Researcher: An arginine projects from a helix at the site of interest on ThiS, a bacterial thiamine biosynthesis protein, with strands and loops forming most of the surface around it.

The target sequence is: MNPSSDRITLQVNGEPHTCPPQTRLPQLLERLGLNPRLVAVEYNGEILHRQFWTQTQIQPGDRLEIVTIVGGG

The starting design, a minibinder of 75 residues, is: ELLVVELKFERINESFAEKLLEVFKEAGYKHVIIRYYYREDGKKIEREKRLEEPGEPDEEPEYLSKEKLWEILSQ

This is the structural model for those sequences.
Amino acid sequence: MNPSSDRITLQVNGEPHTCPPQTRLPQLLERLGLNPRLVAVEYNGEILHRQFWTQTQIQPGDRLEIVTIVGGG
Amino acid sequence: ELLVVELKFERINESFAEKLLEVFKEAGYKHVIIRYYYREDGKKIEREKRLEEPGEPDEEPEYLSKEKLWEILSQ
Repeated sequence: MNPSSDRITLQVNGEPHTCPPQTRLPQLLERLGLNPRLVAVEYNGEILHRQFWTQTQIQPGDRLEIVTIVGGG
Repeated sequence: ELLVVELKFERINESFAEKLLEVFKEAGYKHVIIRYYYREDGKKIEREKRLEEPGEPDEEPEYLSKEKLWEILSQ
């Protein structure tokens, strides 16, 4: 079987993105240039708490909503 | 406690804000205001969502540092 999925296609904030196979969420954030300490993530309709980020492997067709937390003050 | 969180994002997601409010409610906040931004045709549009428990807040607003927000969202 040919590995035809060099890149996984997903949606981030309504825009198409690609990433390598077996990419986990922290690596995806790094590829997007986002500081993981400054973002909140909704993964396929659910807020994904950070303790689950390292175990979350990106799948084809995933939908992420990522917001940058500016903070109050 | 009153929490005000400003999210810098160019796309509105009302459902995301509602789910985020639930996270803060579970962390023990009773009155939360989440402000977020998006741009439409170059104009910045500001929205907010609120979590208000019955009763009136007795305290002035508390704005959280990014470090505190990180702690809340990490567990």

What is the evidence for judging each swap?

Modeller: Every structure and every verdict on binding here comes from computation, and none from measurement. Each round alters the best design so far and is compared with it. At first that is the starting design, which the prediction cannot place reliably on the target.

Researcher: The first round is L64I, in a binder loop. What happens?

Modeller: It is predicted to be harmless, scoring about level with the start, and is not kept. Isoleucine only moves the branch point of a hydrophobic side chain, and neither version settles into a dependable position on ThiS.

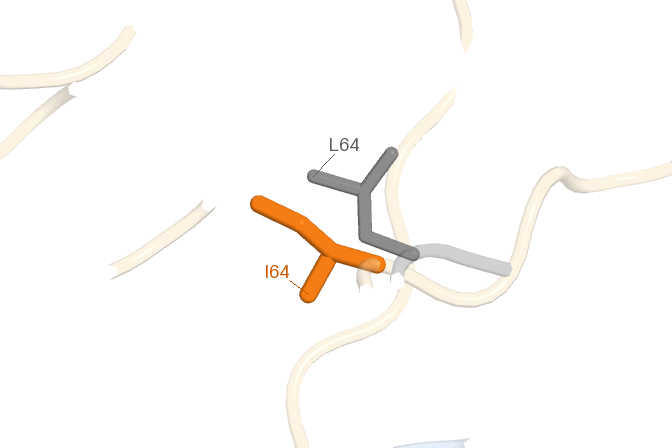
Binder swap L64I, with the old side chain gray and the new one orange; target residues, blue in these close-ups, are too distant to be drawn here. Throughout, dashed lines are the polar contacts of just the one model drawn; some don't hold up in repeat predictions, and the text doesn't count them.

Researcher: What about F16Y, in the binder's first helix?

Modeller: It scores below the start and is dropped. Tyrosine adds a polar hydroxyl to the ring, but with the placement uncertain before and after, no contact explains the loss.

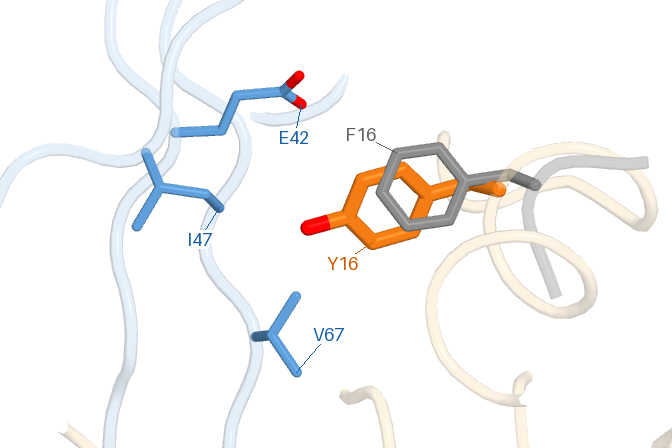
F16Y with target E42, I47 and V67, the old binder laid onto the new pose.

Researcher: And reversing a charge in a binder loop with R11E?

Modeller: That is predicted to be harmful, so arginine stays. The positive charge may matter, though neither model is reliable enough to identify a partner for it.

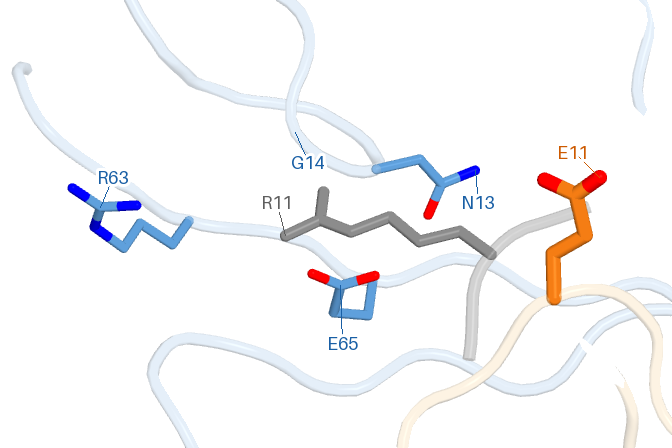
R11E with target N13, G14, R63 and E65.

Researcher: Back at binder position 16, how does F16W do?

Modeller: It is inferior to the start by the score, and the docking remains unresolved. Both larger aromatics have now lost to phenylalanine, which suggests that extra bulk is unwelcome here.

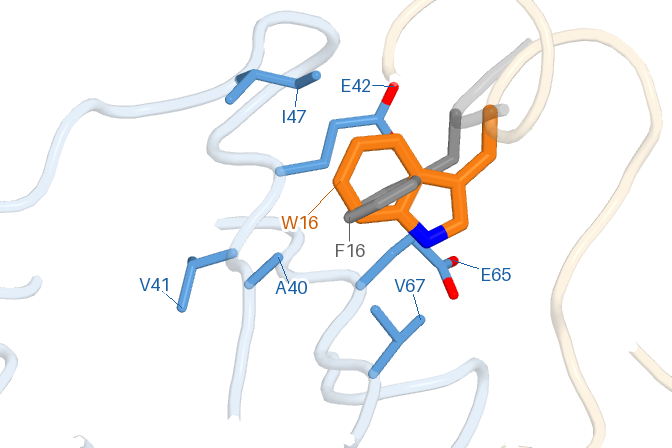
F16W among target A40, E42, I47 and V67.

Researcher: What does K19I do in the same helix?

Modeller: It scores below the start, so lysine remains. A flexible, charged side chain becomes a branched hydrophobic one, but there is no trustworthy complex in which to trace the effect.

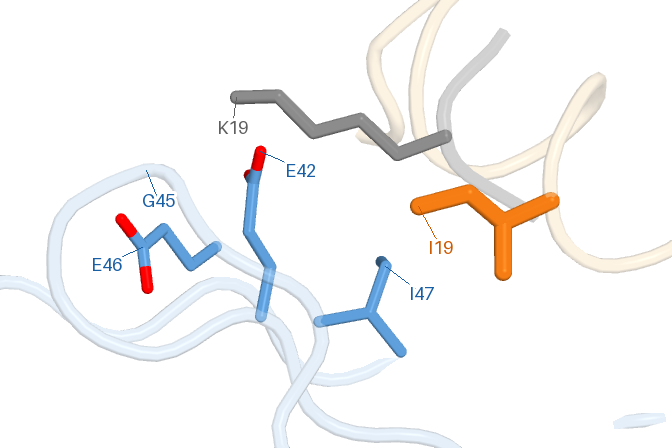
K19I near target E42, G45 and I47.

Researcher: How about L73W, in the binder's second helix?

Modeller: The swap is predicted to be harmful and is discarded. Tryptophan needs much more room than leucine, although crowding is only a guess while the binder's position is undetermined.

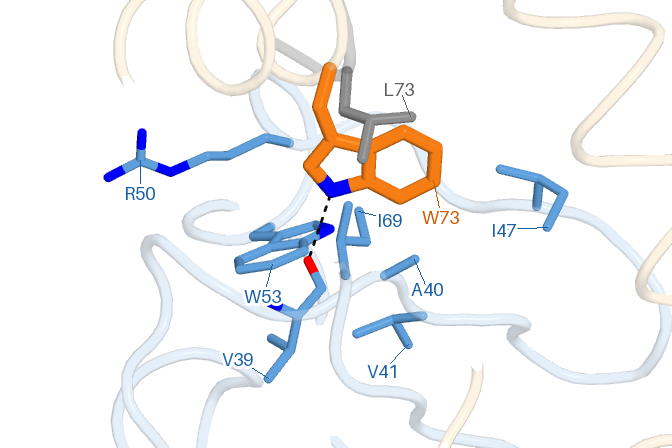
L73W with target A40, I47, R50 and W53.

Researcher: What comes of K8L/W70Y, in the binder's first strand and second helix?

Modeller: The modelled interface improves, and this becomes the best design so far. The binder now takes up a well-defined position. Its L8 makes a backbone-to-backbone hydrogen bond with target T68 and rests against target V70, while its Y70 lies against target R37 and R50.

Leucine suits a nonpolar neighbour such as valine, and an aromatic ring can sit favorably beside arginines. Either could contribute, but the swaps arrive together, so neither can take the credit alone.

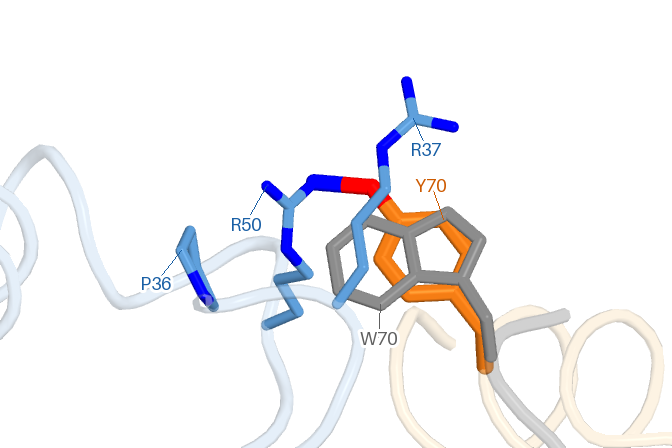
W70Y with target P36, R37 and R50.

Researcher: With that pair in place, what does L69F do in the second helix?

Modeller: It scores far above the best design so far and is carried forward. Binder L69 touches only target I69, whereas F69 reaches across target L38, V39, A40 and I69. The broader ring probably covers this hydrophobic patch more completely.

Other contacts shift too. Binder E10 meets target N13, binder F16 meets target I66, and the backbone of binder Y70 hydrogen bonds to target R50. Meanwhile binder E6 loses its backbone bond and packing with target G71, and binder L8 leaves target V70.

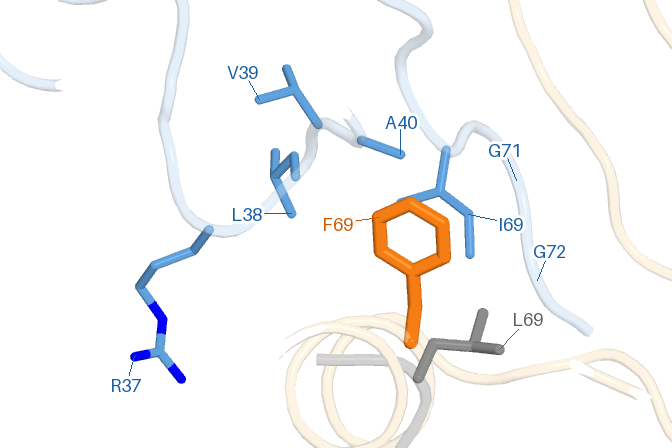
L69F with target L38, V39, A40 and I69.

Researcher: What is the effect of K66D, about a turn earlier in that helix?

Modeller: The score is essentially unchanged, and lysine is retained. Either residue leans on target L38, so the sign of the charge seems to matter little there. Hydrogen bonds to target R50 from the binder's Y70 backbone and S74 disappear without evident cost.

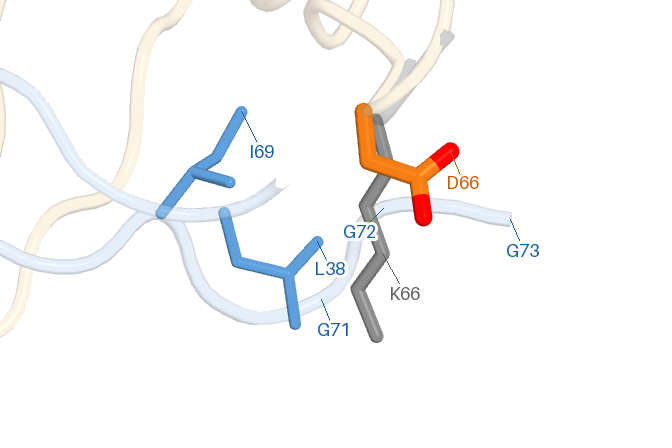
K66D near target L38, I69 and G71.

Researcher: And adding a hydroxyl to the binder's new ring, with F69Y?

Modeller: The modelled interface deteriorates sharply, so phenylalanine stays. Tyrosine still touches target V39, A40 and I69 and even hydrogen bonds to the V39 backbone, but it gives up target L38. Binder E10, F16 and L20 also lose their contacts with target N13, I66 and I47, respectively. Accommodating a polar tip on this greasy patch may displace the binder, costing more than the bond returns.

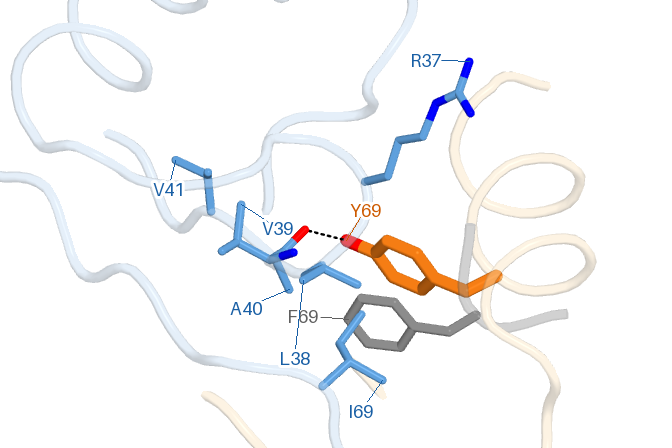
F69Y with target L38, V39, A40 and I69.

Researcher: How does F16L fare in the first helix?

Modeller: It is superior by the score and joins the best design so far. Binder F16 touches target A40, V41, E42, I47, E65, I66 and V67, while L16 touches only E42. Binder S74 gains packing against target R50, but the hydrogen bonds from binder R11 to the target N13 backbone and from the binder Y70 backbone to target R50 go.

These contacts do not explain the gain. Given the earlier tyrosine and tryptophan results, one inference is that a ring is too bulky here and leucine lets the helix sit more comfortably.

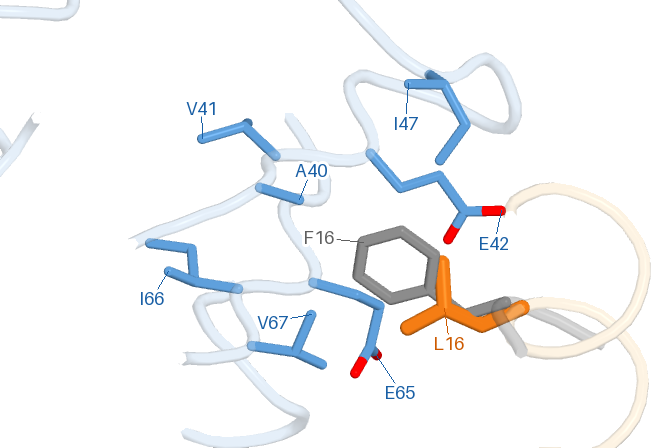
F16L among target A40, E42, I47, E65 and V67.

Researcher: What about E10A, in the loop after the binder's first strand?

Modeller: It is predicted to be helpful and is kept. Alanine touches target N13 just as glutamate does, and neighbouring binder R11 recovers its hydrogen bond to the N13 backbone. A small, neutral side chain may let the loop settle, or ease repulsion from acidic target residues such as E65.

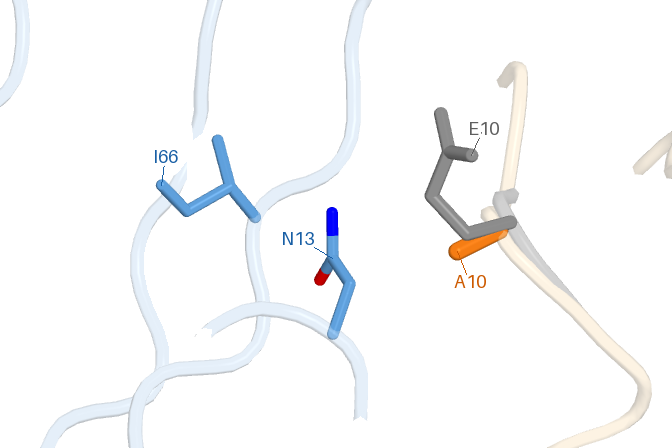
E10A beside target N13 and I66.

Researcher: How does L8F/S74Q compare, changing the first strand and the end of the second helix?

Modeller: The pair is predicted to be harmless, with no real gain, and is not adopted. Binder F8 keeps the backbone bond to target T68, which needs no particular side chain. Binder Q74 hydrogen bonds to and lies against target R50, as serine does, and adds a backbone bond with target Q51. The swaps could each be neutral or could offset one another.

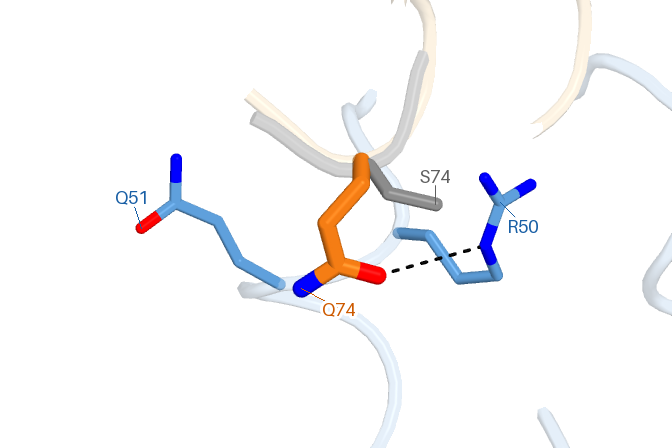
S74Q with target R50 and Q51.

Researcher: F69Y comes up again, now with binder L16 and A10 present. What is the result?

Modeller: It scores far below the best design so far and is rejected. Where phenylalanine covers target L38, V39, A40 and I69, the tyrosine variant cannot be docked with any certainty. Large losses in both backgrounds suggest that this patch tolerates the hydroxyl poorly.

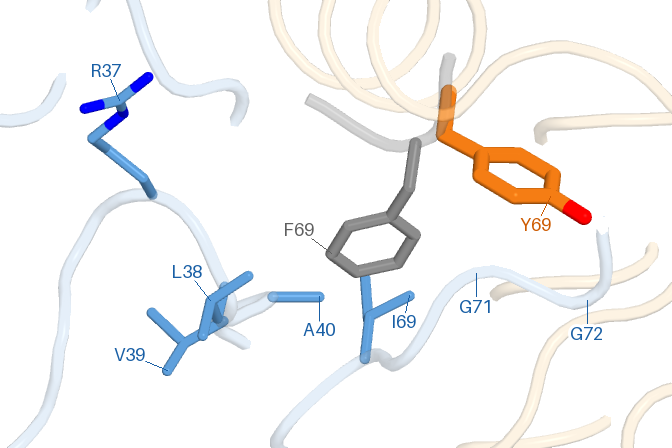
F69Y near target R37, L38, V39, A40 and I69.

Researcher: What does F9K do in the binder's first strand?

Modeller: It is predicted to be very harmful, so F9 stays. Phenylalanine sits against target V67, and with lysine the whole binder loses its defined position. A charged side chain is probably a poor replacement for that nonpolar contact, right beside the backbone pairing.

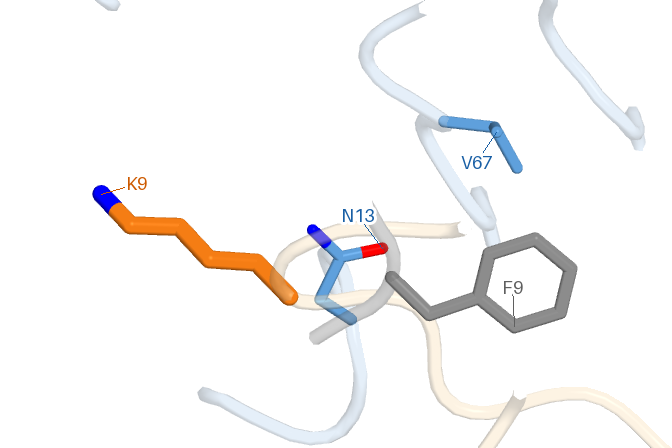
F9K with target N13 and V67.

Researcher: And E52Y, in another binder loop?

Modeller: That variant is far inferior by the score and is set aside. Binder E52 has no consistent contact with ThiS, yet with tyrosine the placement becomes unreliable. The contacts offer no explanation, though an effect on the binder's own fold is possible.

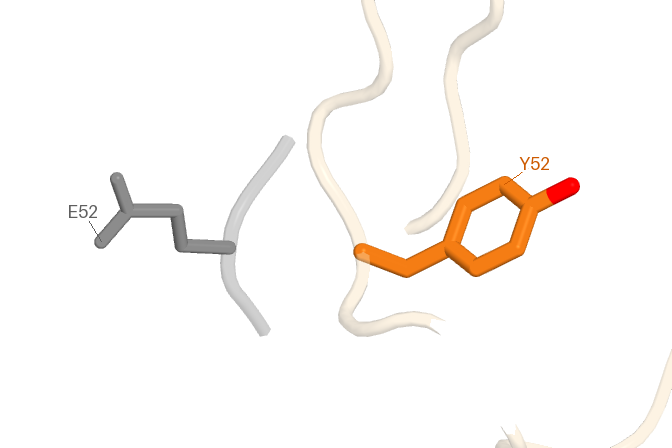
E52Y laid onto the earlier design's pose, with no target residue near enough to draw.

Researcher: What happens with K19P in the first helix?

Modeller: The modelled interface deteriorates severely, and lysine is kept. Binder K19 forms a salt bridge with target E42, hydrogen bonds to the target G45 backbone and lies along target I47. With proline, no dependable complex emerges. Proline can disrupt a helix, but isoleucine also scores below lysine in the starting design, so losing the long, charged side chain probably contributes.

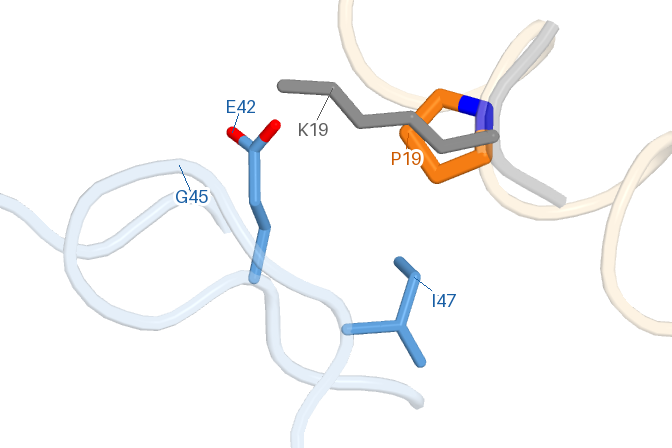
K19P laid onto the earlier design's pose, with target E42, G45 and I47.

Researcher: How does L73S do in the second helix?

Modeller: It scores below the best design so far and is not retained. Serine preserves the backbone bond with target R50 and adds another hydrogen bond to it, but loses leucine's packing against target A40. Elsewhere, binder L16 gains contact with target V67, and binder R11 loses its bond to the target N13 backbone. Since tryptophan also loses here, a medium-sized hydrophobic side chain appears to fit best.

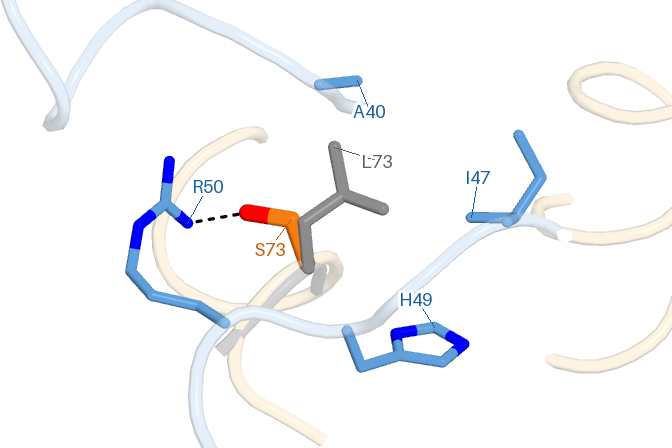
L73S with target A40, I47, H49 and R50.

Researcher: Which design is best overall?

Modeller: The one carrying K8L/E10A/F16L/L69F/W70Y. It scores far above the start, and its interface is predicted with confidence.

Its sequence is: ELLVVELLFARINESLAEKLLEVFKEAGYKHVIIRYYYREDGKKIEREKRLEEPGEPDEEPEYLSKEKFYEILSQ

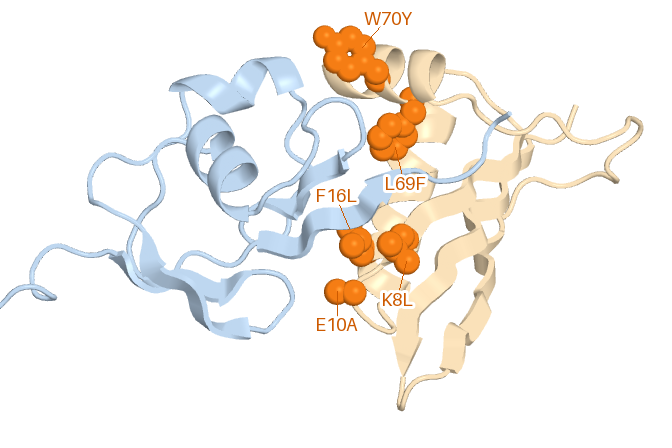
The whole final complex, with the target pale blue, the binder pale orange and the side chains that differ from the start as orange spheres.

Researcher: So what does this target want from a binder?

Modeller: The predictions favor backbone pairing supported by well-sized hydrophobic side chains. In the binder's first strand, E6 and L8 make backbone bonds with target V70 and T68, while binder L7 and F9 cover target I69 and V67.

In the second helix, the clearest preference is phenylalanine at binder position 69, against target L38, V39, A40 and I69. Binder L73 adds nonpolar contact with target A40. Binder Y70, introduced together with L8, hydrogen bonds to target R37 and joins binder L73 and S74 around target R50.

In the first helix, the predictions favor leucine over an aromatic at position 16, lysine at 19 facing target E42, and hydrophobic L20 and V23 against target I47. In the preceding loop, they prefer alanine at 10 and arginine at 11, which reaches the target N13 backbone and forms a salt bridge with target E65.

They argue against a hydroxyl on the ring at binder position 69, lysine at 9, glutamate at 11, proline or isoleucine at 19, a very large or small polar residue at 73, and tyrosine at 52, even though that lies outside the interface. Above all, they disfavor trading hydrophobic packing on this target for an extra hydrogen bond.